User: The target is a bacterial 4-vinyl reductase (4VR) domain-containing protein. Its site is a largely hydrophobic helical surface bordered by charged residues.

Target sequence: MNFKDQLNLNLLPPEEKYFKAVPGLMKRIRDLYEGIIERFGDEGLQLIRDVSTNYGRLLGIHVRKHLDEVGIKGVGTYIIKVFDMVGGDWTISELSDKKMVIEVSKCPYPFKDDAVCRAHTLMEKALVETLDPELTYDIGRSIPKGDSVCEHIIMRKLQD

Starting 94-residue minibinder: GEEDEEEDFLILLQAGIFWIAASVFILELKHNAFENDELAEELYEVALEIFKKFIKYFKENGDDEFAEALEKLKKEFKKGYEEYKKRRKKKKKR

This is the structural model for those sequences.
């Protein structure tokens, strides 16, 4: 007897599984952060910062082994792929050899608190700086602050 | 291909979520937030199994730095749990 034949499973094809699972994981990350802050306050926020930075560095080490090029375009392309995979609607509003600005108009988590968002995005900062130490990352406008978009800014560090 | 890249991304995302959860567990133990020793032990044992699986995955995929970081977190996790058990015994004797 095959028990599966007795059930109406309606299993999703692989590509639909990714699109259904990823939004759920994003929301779980947001909910976990909010729970941590509710229970532990500033100590919880510091935990988020520390984990985000450490994880971002390790992710950068992993990705660097497979990244064909660095610099604004190479690092920026990887960041765009991450935003695309997590369901952020992204556009490129600035691009040069020294700077890329990626606008995301729908936060995939979505973060509601700017402090939490900034603690989490230490992950992207550590990732960018590990992929290419001559680059840095920052956030400009942000949806949790009331702006219409999040600006993810990848830029070369200041030179002489 | 593309399906392999998406699956790798999902595993990395899950490892990140687990890292957060394990770190929170250490913090909860530090604050004696558990009031149920049997539940704490069950969660601890489940977490150890999850550590094993992620460490094995990253080693097999050539991510020794990631695996070493998880081994370090696992060591801190075990230390935190052992210290929690000692404090629970002391507290119950009072």
């Amino acid at each position: 007897m095959n028990f599966k034949d007795q059930l109406n499973l309606n299993l999703l094809p692989p590509e639909e599984k990714y699109f259904k699972a990823v939004p759920g994981l994003m929301k779980r990350i947001r909910d976990l952060y909010e729970g941590i802050i509710e229970r532990f306050g500033d100590e919880g926020l510091q935990l988020i910062r520390d984990v985000s930075t450490n994880y971002g560095r390790l992710l950068g080490i992993h990705v660097r082994k497979h990244l064909d090029e660095v610099g604004i375009k190479g690092v920026g392309t990887y960041i765009i792929k991450v935003f695309d995979m997590v369901g952020g609607d992204w556009t490129i509003s600035e691009l040069s050899d020294k700077k890329m600005v990626i606008e995301v108009s729908k936060c995939p988590y979505p973060f509601k608190d700017d402090a939490v968002c900034r603690a989490h995005t230490l992950m992207e900062k550590a990732l960018v700086e590990t992929l290419d130490p001559e680059l840095t990352y920052d956030i400009g406008r942000s949806i949790p602050k009331g702006d219409s978009v999040c600006e993810h800014i990848i830029m070369r560090k200041l030179q002489d | 291909g593309e399906e392999d890249e998406e699956e790798d991304f999902l595993i990395l995302l899950q490892a990140g979520i687990f890292w957060i959860a394990a770190s929170v567990f250490i913090l909860e133990l530090k604050h004696n937030a558990f009031e149920n020793d049997e539940l704490a032990e069950e969660l601890y044992e489940v977490a150890l199994e999850i550590f094993k699986k992620f460490i094995k995955y990253f080693k097999e995929n050539g991510d020794d730095e990631f695996a070493e970081a998880l081994e370090k977190l696992k060591k801190e996790f075990k230390k935190g749990y052992e210290e929690y058990k000692k404090r629970r015994k002391k507290k119950k004797k009072r």

How do they meet?

Model: The binder lays helix 1 along the site, while a loop and helix 3 cover target L58, I61 and K65. All structures and binding changes here come from computation, not measurement.

User: What does V24A do to the binder?

Model: V24A is predicted to be advantageous and is carried forward. In helix 1, valine touches target I36 and L47, whereas alanine reaches only I36. A smaller side chain may let the helix settle more comfortably.

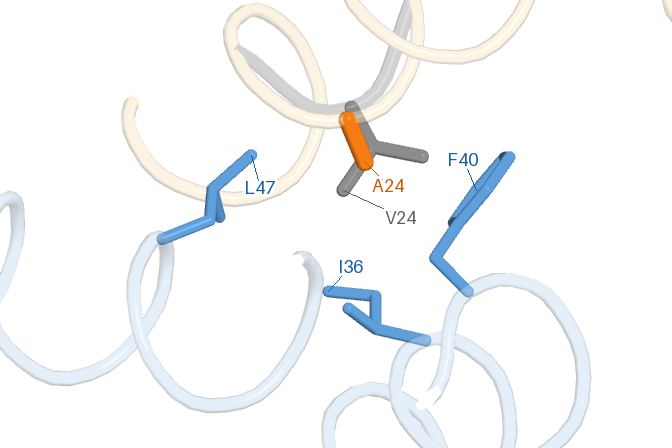
V24A beside target I36, F40 and L47, with the old side chain gray, the new one orange and target residues blue. These views use one predicted model apiece and draw its polar contacts as dashes; the text counts only contacts that most of the models share.

User: And E6M, on that design?

Model: E6M is tolerated, with no predicted gain, and is not kept. Glutamate and methionine both rest against target Y18, so the charge seems unimportant here.

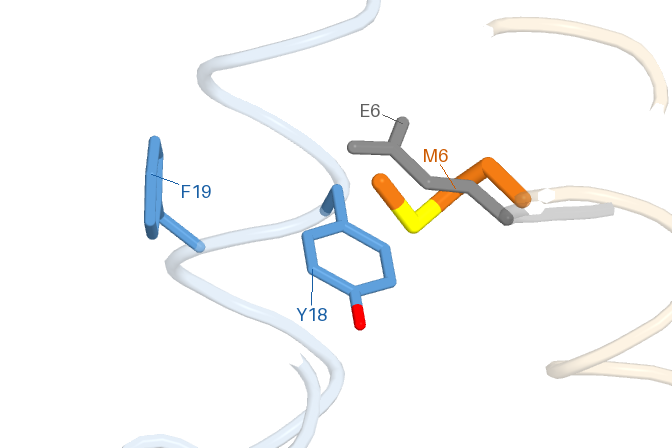
E6M near target Y18 and F19.

User: What about L13Y with E28K?

Model: Predicted binding is weaker with this pair. Tyrosine keeps leucine's contact with target M26 but trades L25 for I29. Lysine replaces a salt bridge to target R39 with a nearby like charge. Either disturbed packing or repulsion could be responsible.

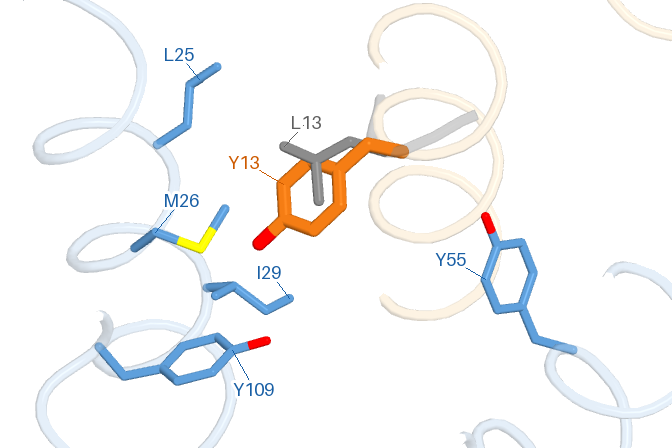
L13Y among target L25, M26, I29, Y55 and Y109.

User: How do L12S and L13N fare together?

Model: They are predicted to be severely damaging, and no reliable bound arrangement emerges. Previously, binder L12 made a backbone hydrogen bond to target Y55, and binder L13 lay against target L25 and M26. Small polar side chains probably suit this greasy surface poorly.

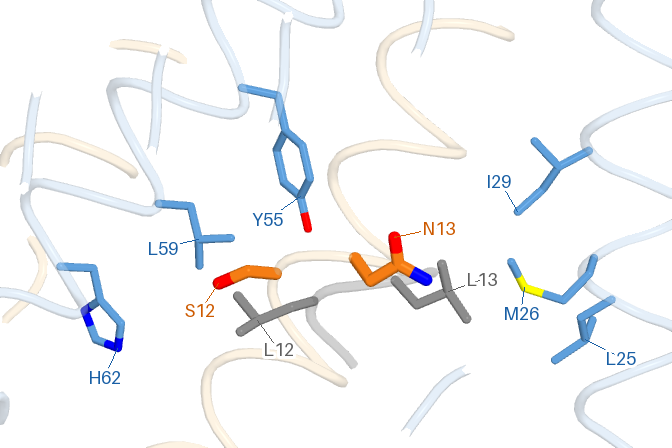
L12S and L13N with target L25, M26, Y55 and H62.

User: And D8A, F9K and E28W?

Model: This variant underperforms badly in silico and cannot be placed with confidence. It removes the side chains that hydrogen-bond to target H62, cover target Y18, M85 and V86, and pair with target R39, respectively. Lysine on a hydrophobic patch is a plausible cause, but is not isolated.

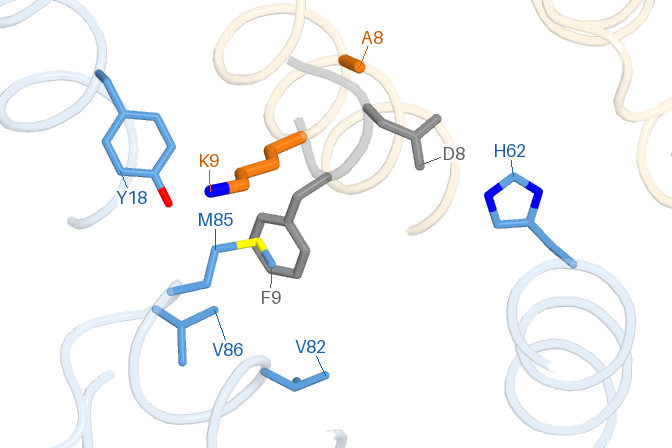
F9K and D8A near target Y18, H62, V82, M85 and V86.

User: What happens with D63E in the loop?

Model: D63E leaves predicted affinity about level, so aspartate stays. The longer acid preserves both the hydrogen bond to target H62 and the salt bridge to target K65, although binder D8 loses its own bond to that histidine.

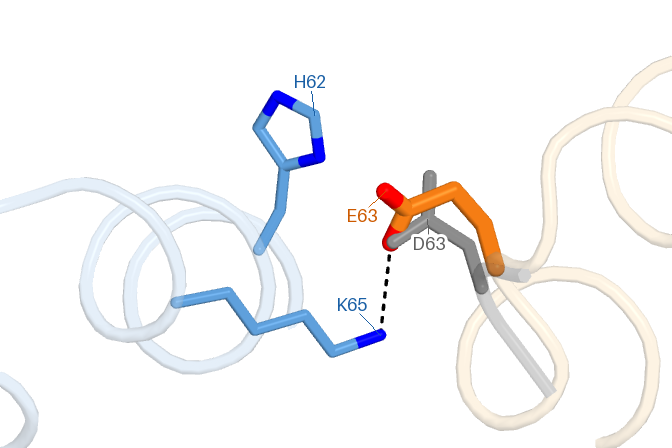
D63E beside target H62 and K65.

User: What about F9E with L27I?

Model: Predicted affinity is far lower for this pair, with no dependable model of the complex. Glutamate replaces the ring covering target Y18, M85 and V86, while isoleucine reshapes a side chain touching target F40, E43 and L47. Both variants with a charge at binder position 9 fare poorly, suggesting it needs a hydrophobic residue, though each has other substitutions.

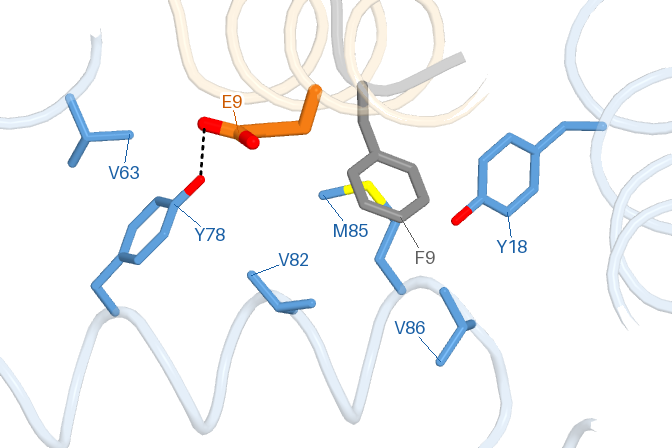
F9E facing target Y18, V82, M85 and V86.

User: And W19M, E65Q and F66V together?

Model: These are predicted to be tolerated, without benefit, and are set aside. Methionine touches target N54, Y55 and L58, where tryptophan touched V51 and L58. In helix 3, glutamine gives up the salt bridge to target K65, and valine meets target I61 and H62 instead of Y55 and L58. This region appears adaptable, or gains and losses cancel.

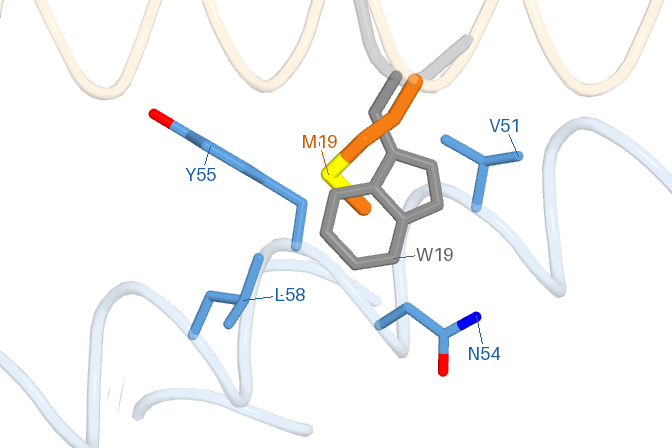
W19M with target V51, N54, Y55 and L58.

User: What does I20W do?

Model: I20W underperforms the best design so far in silico. Tryptophan retains isoleucine's contacts with target L32 and Y33 and adds I36, L47, I48 and V51. However, binder E6, S23 and A24 lose their packing, so the bulky ring may displace the helix.

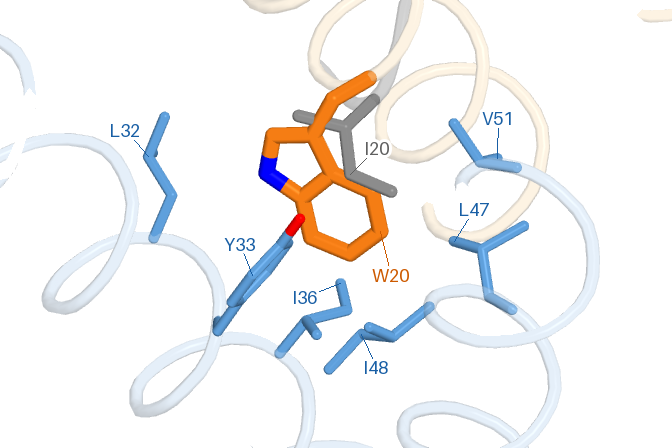
I20W among target L32, Y33, I36, L47, I48 and V51.

User: And L12M?

Model: Predicted binding is essentially unchanged by L12M, and leucine remains. The backbone hydrogen bond to target Y55 persists and methionine adds packing against target L59 and H62, but binder F9 loses touch with target Y18.

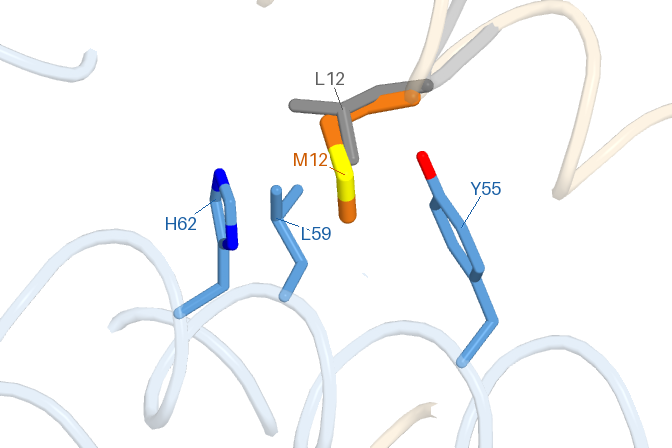
L12M beside target Y55, L59 and H62.

User: How about L27W?

Model: L27W is predicted to be damaging. Tryptophan still meets target F40 and E43 but loses L47. Nearby, binder K30 loses its salt bridge to target E43, and binder S23 and H31 lose packing, which suggests crowding.

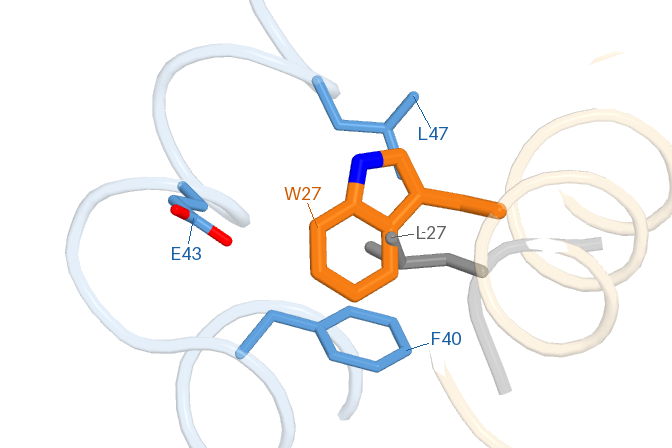
L27W near target F40, E43 and L47.

User: What of G16F with W19M?

Model: This pair outperforms the best design so far in silico, and both substitutions join V24A. Glycine only grazed target Y55, whereas phenylalanine nestles among target I29, V51, S52, Y55, H120 and M123. Methionine lies on target Y55 instead of V51 and L58. Filling an empty pocket is the likely benefit, although the smaller residue at position 19 may contribute.

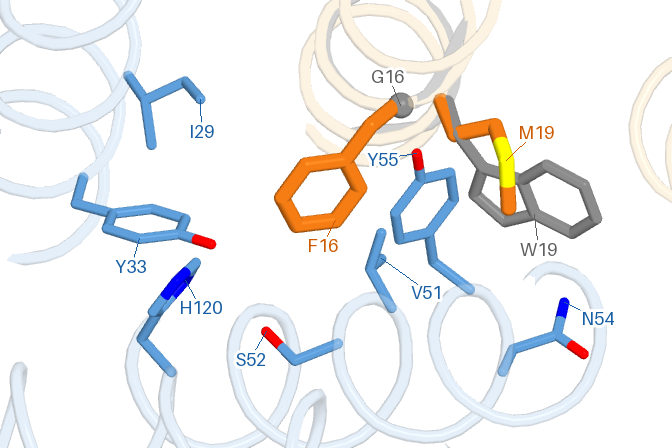
G16F and W19M with target I29, V51, S52, Y55 and H120.

User: And E6V, F16Y and I17F?

Model: Together they are predicted to be neutral, and none is adopted. Tyrosine stays in the pocket, hydrogen-bonding to target Y33, S52 and H120 but losing some of phenylalanine's hydrophobic contacts. Those bonds may only repay the cost of burying a hydroxyl. Valine rests on target Y18, and position 17 keeps target I29 while exchanging L25 for R28 and L32.

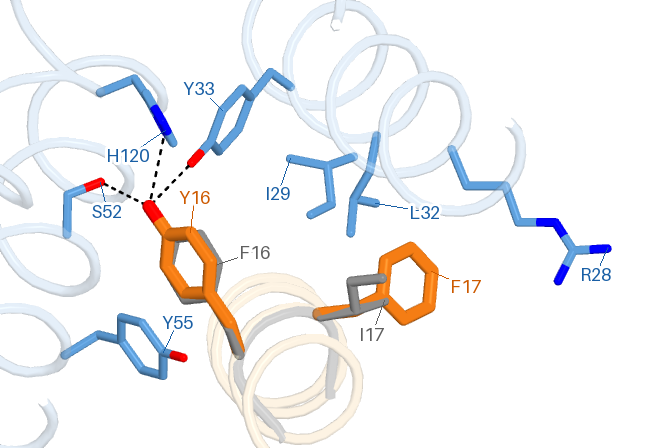
F16Y and I17F among target R28, I29, L32, Y33, S52, Y55 and H120.

User: What about E28A, A33M and A69S?

Model: Predicted affinity is higher with these, making this variant the best design so far. Alanine at position 28 surrenders the salt bridge to target R39. Loop residue 33, formerly just brushing that arginine, now leans on target F40. Serine keeps alanine's contact with target L58 and adds a hydrogen bond to N54. Their separate contributions are unknown, but the salt bridge appears dispensable here.

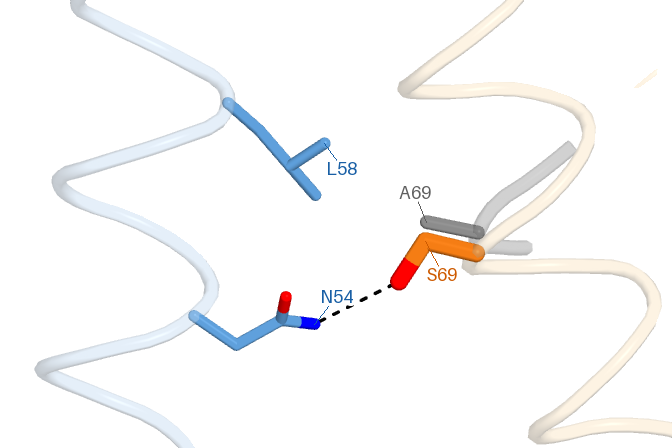
A69S beside target N54 and L58.

User: How does L12M fare on this background?

Model: L12M again makes little predicted difference and is left out. Leucine already contacts target Y55 and H62, and methionine's extra reach to L59 seems to add little.

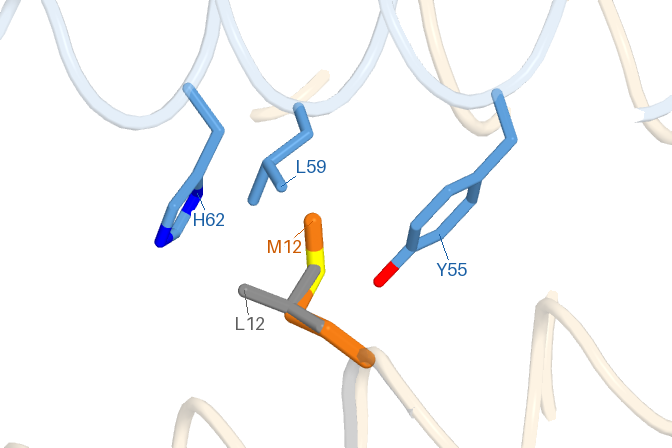
L12M with target Y55, L59 and H62.

User: And F16M with I17R?

Model: Predicted binding is much weaker with these. Methionine keeps phenylalanine's contacts with target Y55 and H120 but loses I29 and V51. Arginine, like isoleucine, lies against target L25 and I29, but brings positive charge close to target R28. Poorer pocket filling and repulsion could both matter.

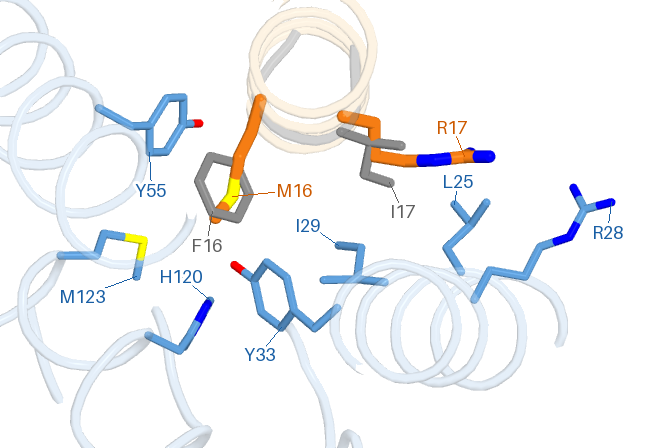
F16M and I17R near target L25, R28, I29, Y55 and H120.

User: What does I20L do?

Model: I20L is tolerated in silico, with no advantage, so isoleucine stays. Leucine keeps the contacts with target L32, Y33 and V51 and adds I36. Compared with tryptophan, a medium aliphatic side chain seems easier to accommodate.

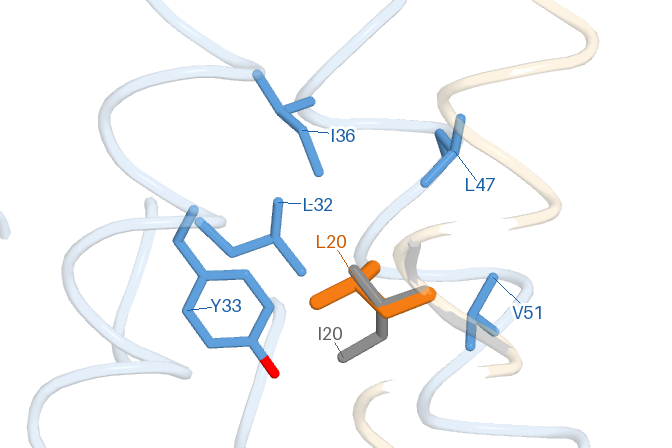
I20L among target L32, Y33, I36, L47 and V51.

User: Which design is best overall?

Model: It carries G16F, W19M, V24A, E28A, A33M and A69S. Its predicted binding is far stronger than the starting design's, and its interface is modelled with confidence.

Final sequence: GEEDEEEDFLILLQAFIFMIAASAFILALKHNMFENDELAEELYEVALEIFKKFIKYFKENGDDEFAESLEKLKKEFKKGYEEYKKRRKKKKKR

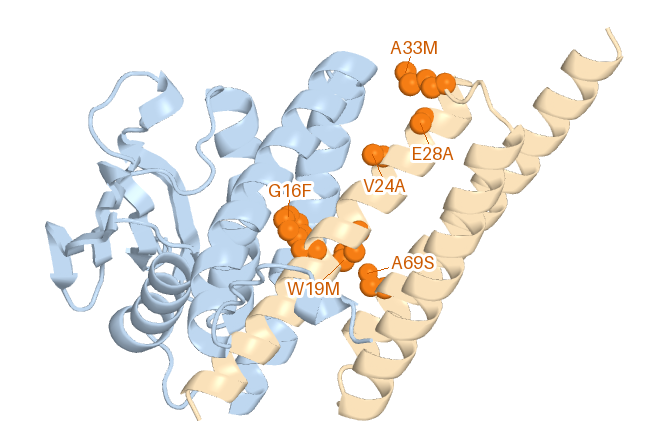
The final complex, with the target pale blue, the binder pale orange and side chains that differ from the start as orange spheres.

User: What does this target want from a binder?

Model: The predictions favor a hydrophobic face on helix 1, built from binder F9, L12, L13, I17, I20 and L27. They also favor an aromatic ring at position 16, reaching toward target Y55 and H120, in the company of binder M19. Position 24 does better with alanine than valine, position 20 accepts isoleucine or leucine, and position 12 accepts leucine or methionine.

Around that core, the favored design pairs binder K30 with target E43 and an acid at position 63 with target K65. Binder M33 covers target F40, and binder S69 hydrogen-bonds to target N54.

The predictions argue against tryptophan at positions 20 and 27. Less certainly, because the substitutions come in groups, they disfavor charge at 9 and 17, small polar residues at 12 and 13, and positive charge beside target R39.